A lone tyrosine sits on a loop at the edge of this site, surrounded by helices rich in methionine, phenylalanine, leucine and lysine. It belongs to our target, a phage associated protein from Neisseriaceae, or possibly one domain of it. The binder was a 122-residue nanobody.

Target sequence: MIKQFEIHGGVKKQLQAYLDAQNTDLKTAMDSEPLNREVAAIVHDGLPAMVKKIYSLEKMQKFFWEKKDLMVEFVAARLAAAEKKPKGSKNTNQKKR

Starting nanobody: DVQLVESGGGSVQAGGSLRLSCAASGRIEDLFYVAWFRQAPGKEREFVVAIVVLPRDTSYADSVKGRFTISVDNAKDTVYLQMNSLKPEDTAVYYCAAFDLGGGPSGSSEYWGLGTQVTVSS

A model of the two together, with the target as the first chain:
Amino acid sequence: MIKQFEIHGGVKKQLQAYLDAQNTDLKTAMDSEPLNREVAAIVHDGLPAMVKKIYSLEKMQKFFWEKKDLMVEFVAARLAAAEKKPKGSKNTNQKKR
Amino acid sequence: DVQLVESGGGSVQAGGSLRLSCAASGRIEDLFYVAWFRQAPGKEREFVVAIVVLPRDTSYADSVKGRFTISVDNAKDTVYLQMNSLKPEDTAVYYCAAFDLGGGPSGSSEYWGLGTQVTVSS
Repeated sequence: MIKQFEIHGGVKKQLQAYLDAQNTDLKTAMDSEPLNREVAAIVHDGLPAMVKKIYSLEKMQKFFWEKKDLMVEFVAARLAAAEKKPKGSKNTNQKKR
Repeated sequence: DVQLVESGGGSVQAGGSLRLSCAASGRIEDLFYVAWFRQAPGKEREFVVAIVVLPRDTSYADSVKGRFTISVDNAKDTVYLQMNSLKPEDTAVYYCAAFDLGGGPSGSSEYWGLGTQVTVSS
């Protein structure tokens, strides 16, 4: 369909833009309940309409928070499909492992 | 992209059981959810059941609740639909569909099988 870029990249783009706006990375955002709820909302908004009918936003938000460590892994795997990772913060230096 | 192949359809008497299989060409764990739909002649395609693969959660249409059970075998990359207490109104072509949030190489995020016929005689 002509809208495939919204399906393919829509959630990914919106999530990346949100993390950039919050000046944070996914793991840190998911540890904050308000930010976790917004990440869940972004993912939910990108789902096909019939999935939204069977899986409510409230249910997704509740699960995203109650199982936040699991959901960090889940979302990170989907973001890595066309690998592009935000910098964690503006003062980044590489104390990476 | 993922290819889905349904099997297990056939004819059965009312009250009987069938198990449908949906074999995926890729890893089931890489999909966001998998669902079964059905379409009877002259009717619109309707939802039957879905499973969100992670965090493993299911939703059933009211008309099949308690009679149908969806399950996943990650080792075989296959989703099953166990159909018990079948009724003539369950007669339809059953389709497997899957959705991937990241999309496949072609940009598609929605995949459909070709369907398998289920016929329930009274």

Nothing here was measured: all structures and effects on binding came from computation. Residues are numbered sequentially along each chain, not by an antibody scheme. Each variant was built on the working design, the best so far, and compared with it. At first this was the starting nanobody, which could not be placed reliably on the target.

## G102I

G102I, in CDR3, left predicted affinity about the same. Isoleucine offered a hydrophobic side chain where glycine had none, but the binder's placement remained uncertain, and the substitution was dropped.

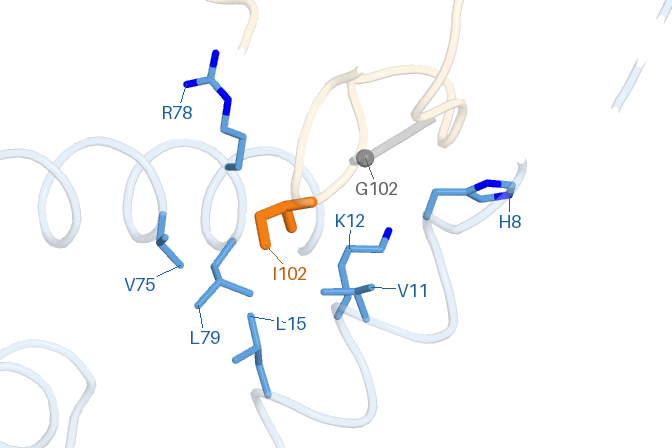
G102I near target V11, R78 and L79, with the old side chain in gray, the new one in orange and target residues in blue. Dashes in these pictures mark polar contacts in a single prediction; the text goes by what most predictions agree on, which may be fewer bonds.

## F99Y

F99Y, also in CDR3, made no real difference to the ranking and was not kept. With or without the added hydroxyl, there was no dependable interface to interpret.

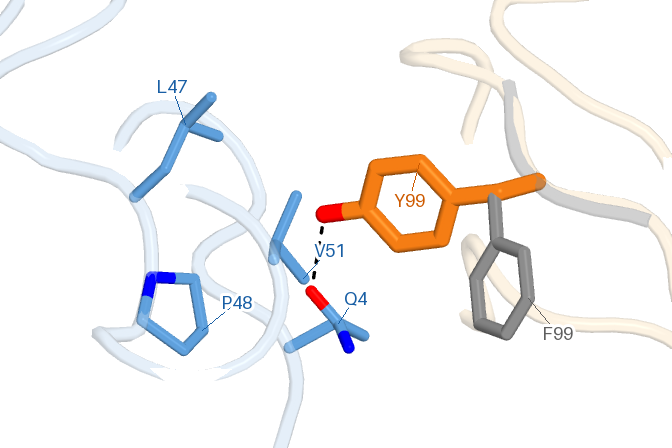
F99Y near target L47, P48 and V51, with the old binder laid onto the new pose.

## F99R

F99R ranked worse and was discarded. It replaced an aromatic ring with a flexible, charged side chain, but both poses were too uncertain for contacts to explain the loss.

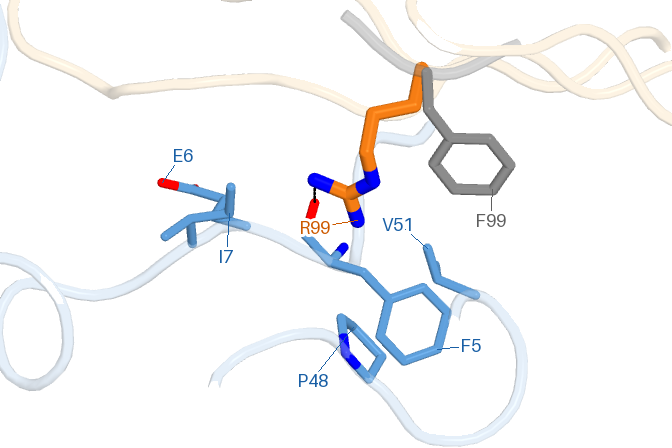
F99R near target E6, P48 and V51, with the old binder laid onto the new pose.

## Y33L + S59T

With Y33L + S59T, predicted affinity rose, and the pair entered the working design. The binder now had a credible pose. In CDR1, L33 grazed target V51, while in CDR2, T59 rested against target I54 and hydrogen-bonded to target K59. Threonine's methyl and hydroxyl suit such mixed surroundings, though neither substitution could be credited alone.

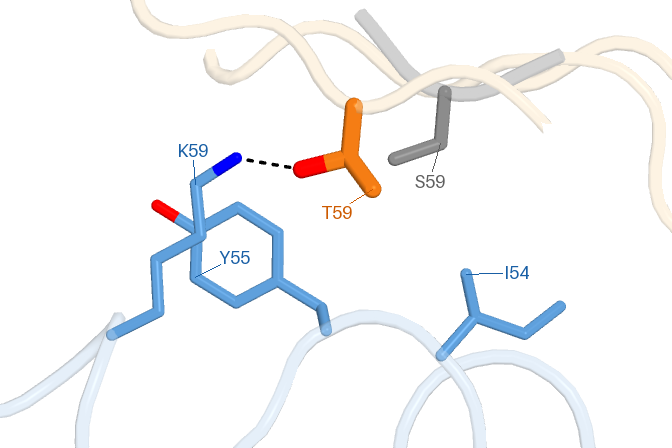
S59T beside target I54, Y55 and K59.

## S109G

S109G was computed to be neutral and was left behind. Neither residue made lasting contact from this CDR3 position. The pose moved and binder D30 lost its backbone hydrogen bond to target R78, at no apparent net cost.

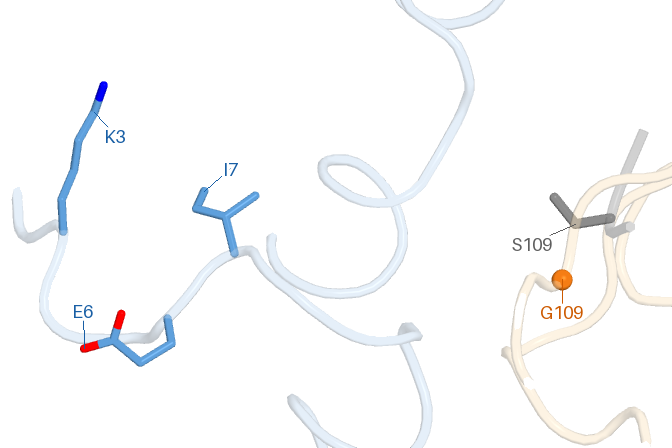
S109G with target K3, E6 and I7.

## D30S + L33I

D30S + L33I ranked level with the working design, which stayed as it was. Serine preserved the backbone hydrogen bond to target R78, and isoleucine brushed target L47 as well as V51. As the pose shifted, binder W112 met target M50 while binder T59 left target I54, perhaps an even trade.

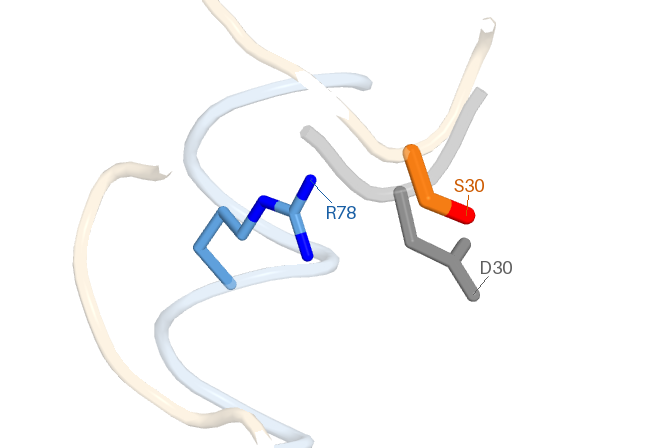
D30S beside target R78.

## D30Q + T59Q

Predicted affinity hardly moved with D30Q + T59Q, so neither was adopted. Both glutamines retained the earlier hydrogen bonds. Binder Q30 also leaned on target R78, Q59 added target Y55, and L101 reached target V75. More contact did not amount to a better design.

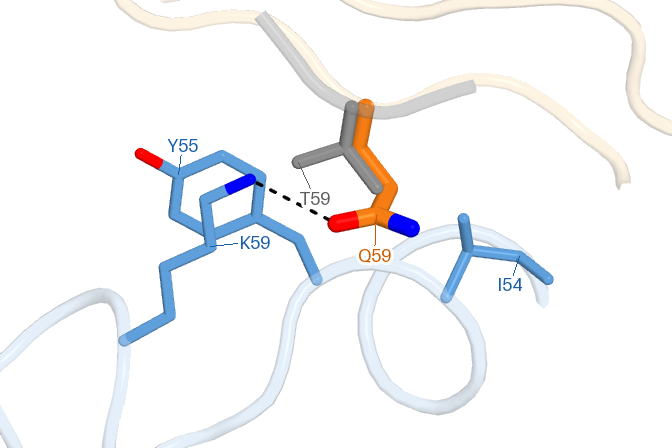
T59Q beside target I54, Y55 and K59.

## P55I

P55I, in CDR2, ranked far better and was carried forward. Proline had lain against target F63, K67, L70 and M71. Isoleucine touched only F63 and K67, but binder L54 now took up target L70, and binder T59 reached target Y55. Removing proline's backbone constraint may have let the loop settle more comfortably on this largely hydrophobic surface.

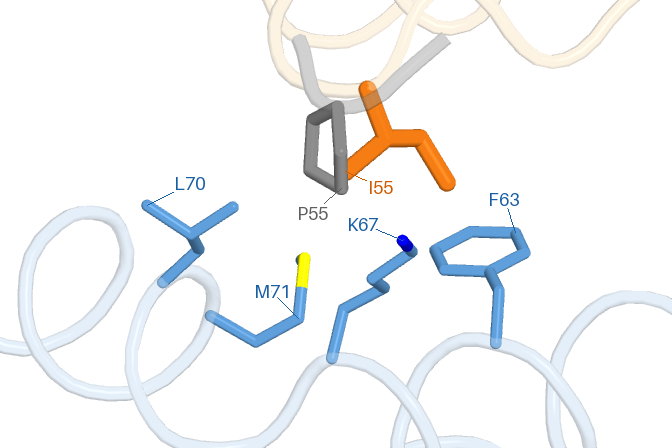
P55I among target F63, K67, L70 and M71.

## S109P

S109P was expected to hurt binding and was rejected. Serine now skimmed target H8 and G9, and proline lost those faint contacts. Since glycine had earlier been tolerated without any, proline's rigidity seemed the likelier cause.

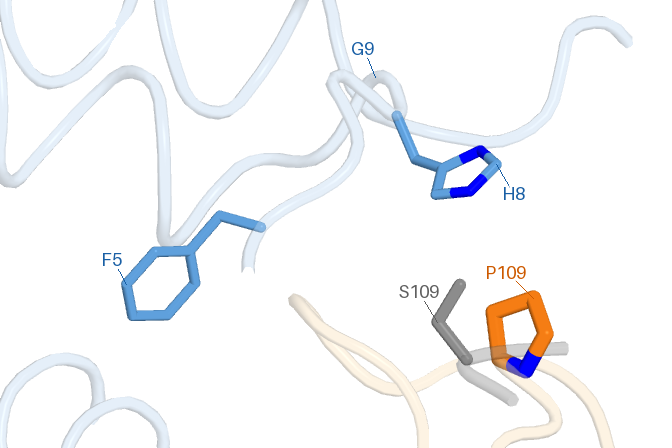
S109P near target F5, H8 and G9.

## V52W + G102I

V52W + G102I was computed to be favorable, and both joined the working design. In CDR2, valine had touched target Y55 and F63; tryptophan's broad ring extended that to F64, M71 and F74. Binder I102 lay against target V11, R78 and L79, where glycine had made no stable contact.

The pose shifted, bringing binder F32 and L33 onto target Y55 and binder F99 onto target M50. Binder F32 left target V43 and F64, and binder D30 lost a salt bridge to target R78. Filling hydrophobic space plausibly outweighed those losses. G102I alone had been neutral, but in a binder without a settled pose, so the credit could not be divided.

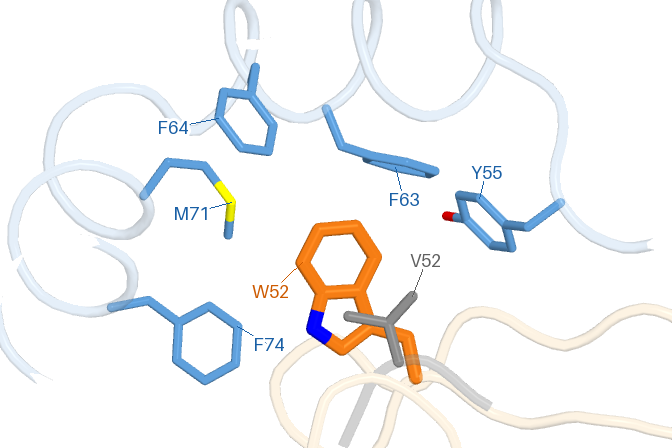
V52W among target Y55, F63, F64, M71 and F74.

## T59S + F99Y

Predicted affinity fell with T59S + F99Y, and the pair was set aside. Serine lost threonine's hydrogen bond to target K59. Tyrosine kept target V51 but exchanged M50 for P48. Binder D30 regained its salt bridge, while binder F32 left target Y55 and binder W52 left target F74. Either substitution could have been responsible.

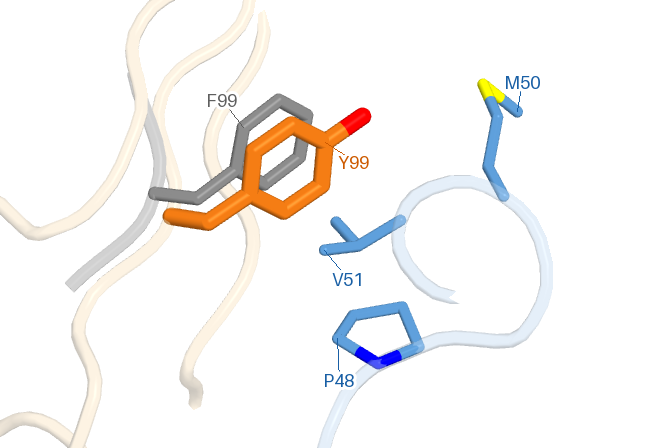
F99Y beside target P48, M50 and V51.

## F32Y + D57G

F32Y + D57G ranked far worse and went no further. Binder F32 had nestled against target L47, Y55 and M60, whereas tyrosine held no contact, perhaps because its hydroxyl suited that oily patch poorly. Binder D57 had hydrogen-bonded to target Y55, formed a salt bridge with K59 and touched F63. Glycine offered only a backbone hydrogen bond to Y55. The pose also moved, taking binder W52 off that tyrosine.

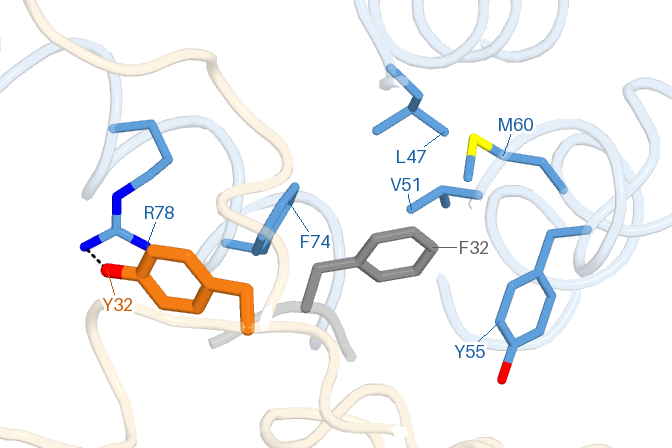
F32Y with target L47, Y55 and M60.

## D57T + S106G

For D57T + S106G, predicted affinity was far lower, and the working design stood. Threonine still touched target F63 but lost both the hydrogen bond to Y55 and the salt bridge to K59. Binder position 106 had no persistent contact either way. That cast suspicion on position 57, although a glycine loosening CDR3 could also have contributed to the altered pose.

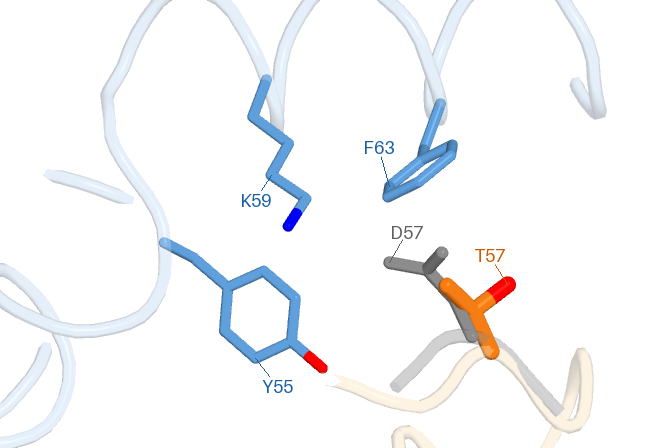
D57T beside target Y55, K59 and F63.

## D30S

On its own, D30S was computed to be unfavorable and was not retained. The backbone hydrogen bond to target R78 disappeared, leaving a glancing contact with target F74. Serine had kept that bond in the earlier, neutral pairing with L33I, suggesting that its cost depended on the surrounding interface.

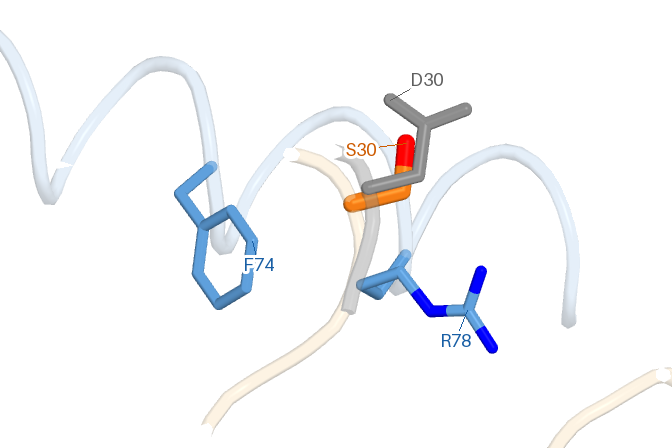
D30S near target F74 and R78.

## D57H

D57H raised predicted affinity and became part of the working design. Histidine gave up the salt bridge to target K59 but kept the contact with F63. It also lay against target Y55 and hydrogen-bonded to it, including through the backbone. Elsewhere, binder L33, A50 and L54 gained target V51, I54 and M71, respectively. Binder F32 left target Y55, W52 left target F74, and T59 lost its bond to target K59.

The salt bridge was evidently dispensable. What aspartate and histidine shared, and glycine and threonine lacked, was a side chain that hydrogen-bonded to target Y55. Histidine's ring may have added a better fit among the aromatics.

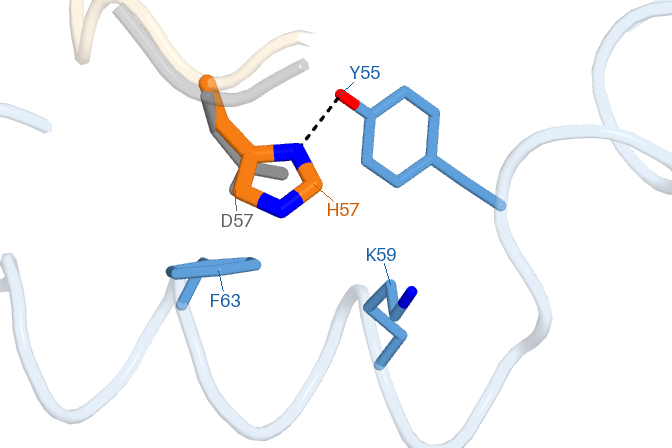
D57H beside target Y55, K59 and F63.

## L33F

L33F ranked far worse, so leucine stayed. Phenylalanine kept target V51 and Y55 and added L47 and M60, while binder F32 gained contacts and binder D100 formed a salt bridge with target R78. These gains did not explain the result, though the larger ring may have crowded the interface.

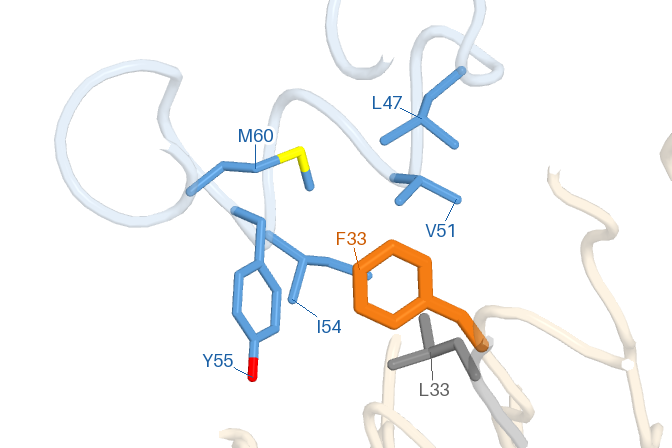
L33F among target L47, V51, Y55 and M60.

## L33R + F99M

L33R + F99M was expected to hurt binding severely and was abandoned. Binder L33 had covered target V51 and Y55, and binder F99 had covered target P48, M50 and V51. Afterward, the binder could no longer be placed with confidence. Putting a charge against this nonpolar surface was a plausible cause, but the loss of the phenylalanine ring may also have mattered.

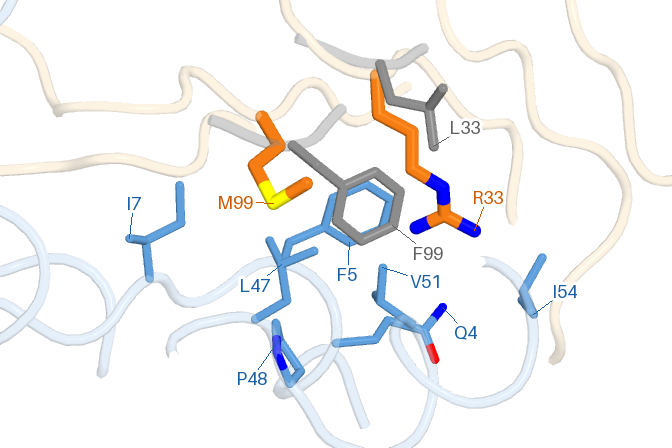
L33R + F99M near target L47, P48, V51 and I54.

## What this target wants

The best design overall carried Y33L + V52W + P55I + D57H + S59T + G102I. It ranked far better than the start, with a confidently predicted interface.

Final nanobody: DVQLVESGGGSVQAGGSLRLSCAASGRIEDLFLVAWFRQAPGKEREFVVAIWVLIRHTTYADSVKGRFTISVDNAKDTVYLQMNSLKPEDTAVYYCAAFDLIGGPSGSSEYWGLGTQVTVSS

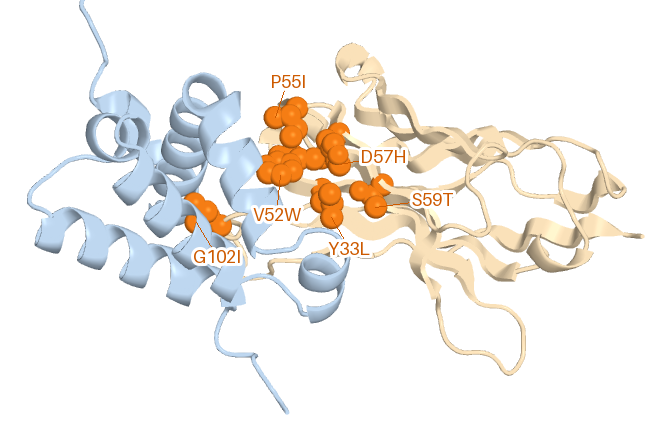
The final complex, with the target pale blue, the binder pale orange and side chains that differ from the start as orange spheres.

The predictions favor a mostly hydrophobic interface centered on CDR2. That means a large aromatic at binder position 52 against target Y55, M60, F63, F64 and M71, aliphatic side chains at 54 and 55 along the stretch from target F63 to F74, and histidine at 57 to both cover and hydrogen-bond to target Y55.

Around that center, they favor binder F32 on target L47, a moderately sized L33 on target V51 and Y55, and F99 on target P48, M50 and V51. Binder L101 covers target V43 and F74, and I102 meets target K12, R78 and L79. Binder T59, A50 and framework F47 gather on target I54, and framework F37 and W112 on target M50. At the edge, binder D30 keeps a backbone hydrogen bond to target R78.

The predictions argue against phenylalanine at binder position 33, arginine at 99, serine at 30 in the developed interface, and proline at either 55 or 109. With less certainty, because they came in pairs, they also disfavor arginine at 33, tyrosine at 32, and glycine or threonine at 57. On this target, extra contacts and salt bridges did not guarantee higher predicted affinity; how the side chains fitted appeared to matter more.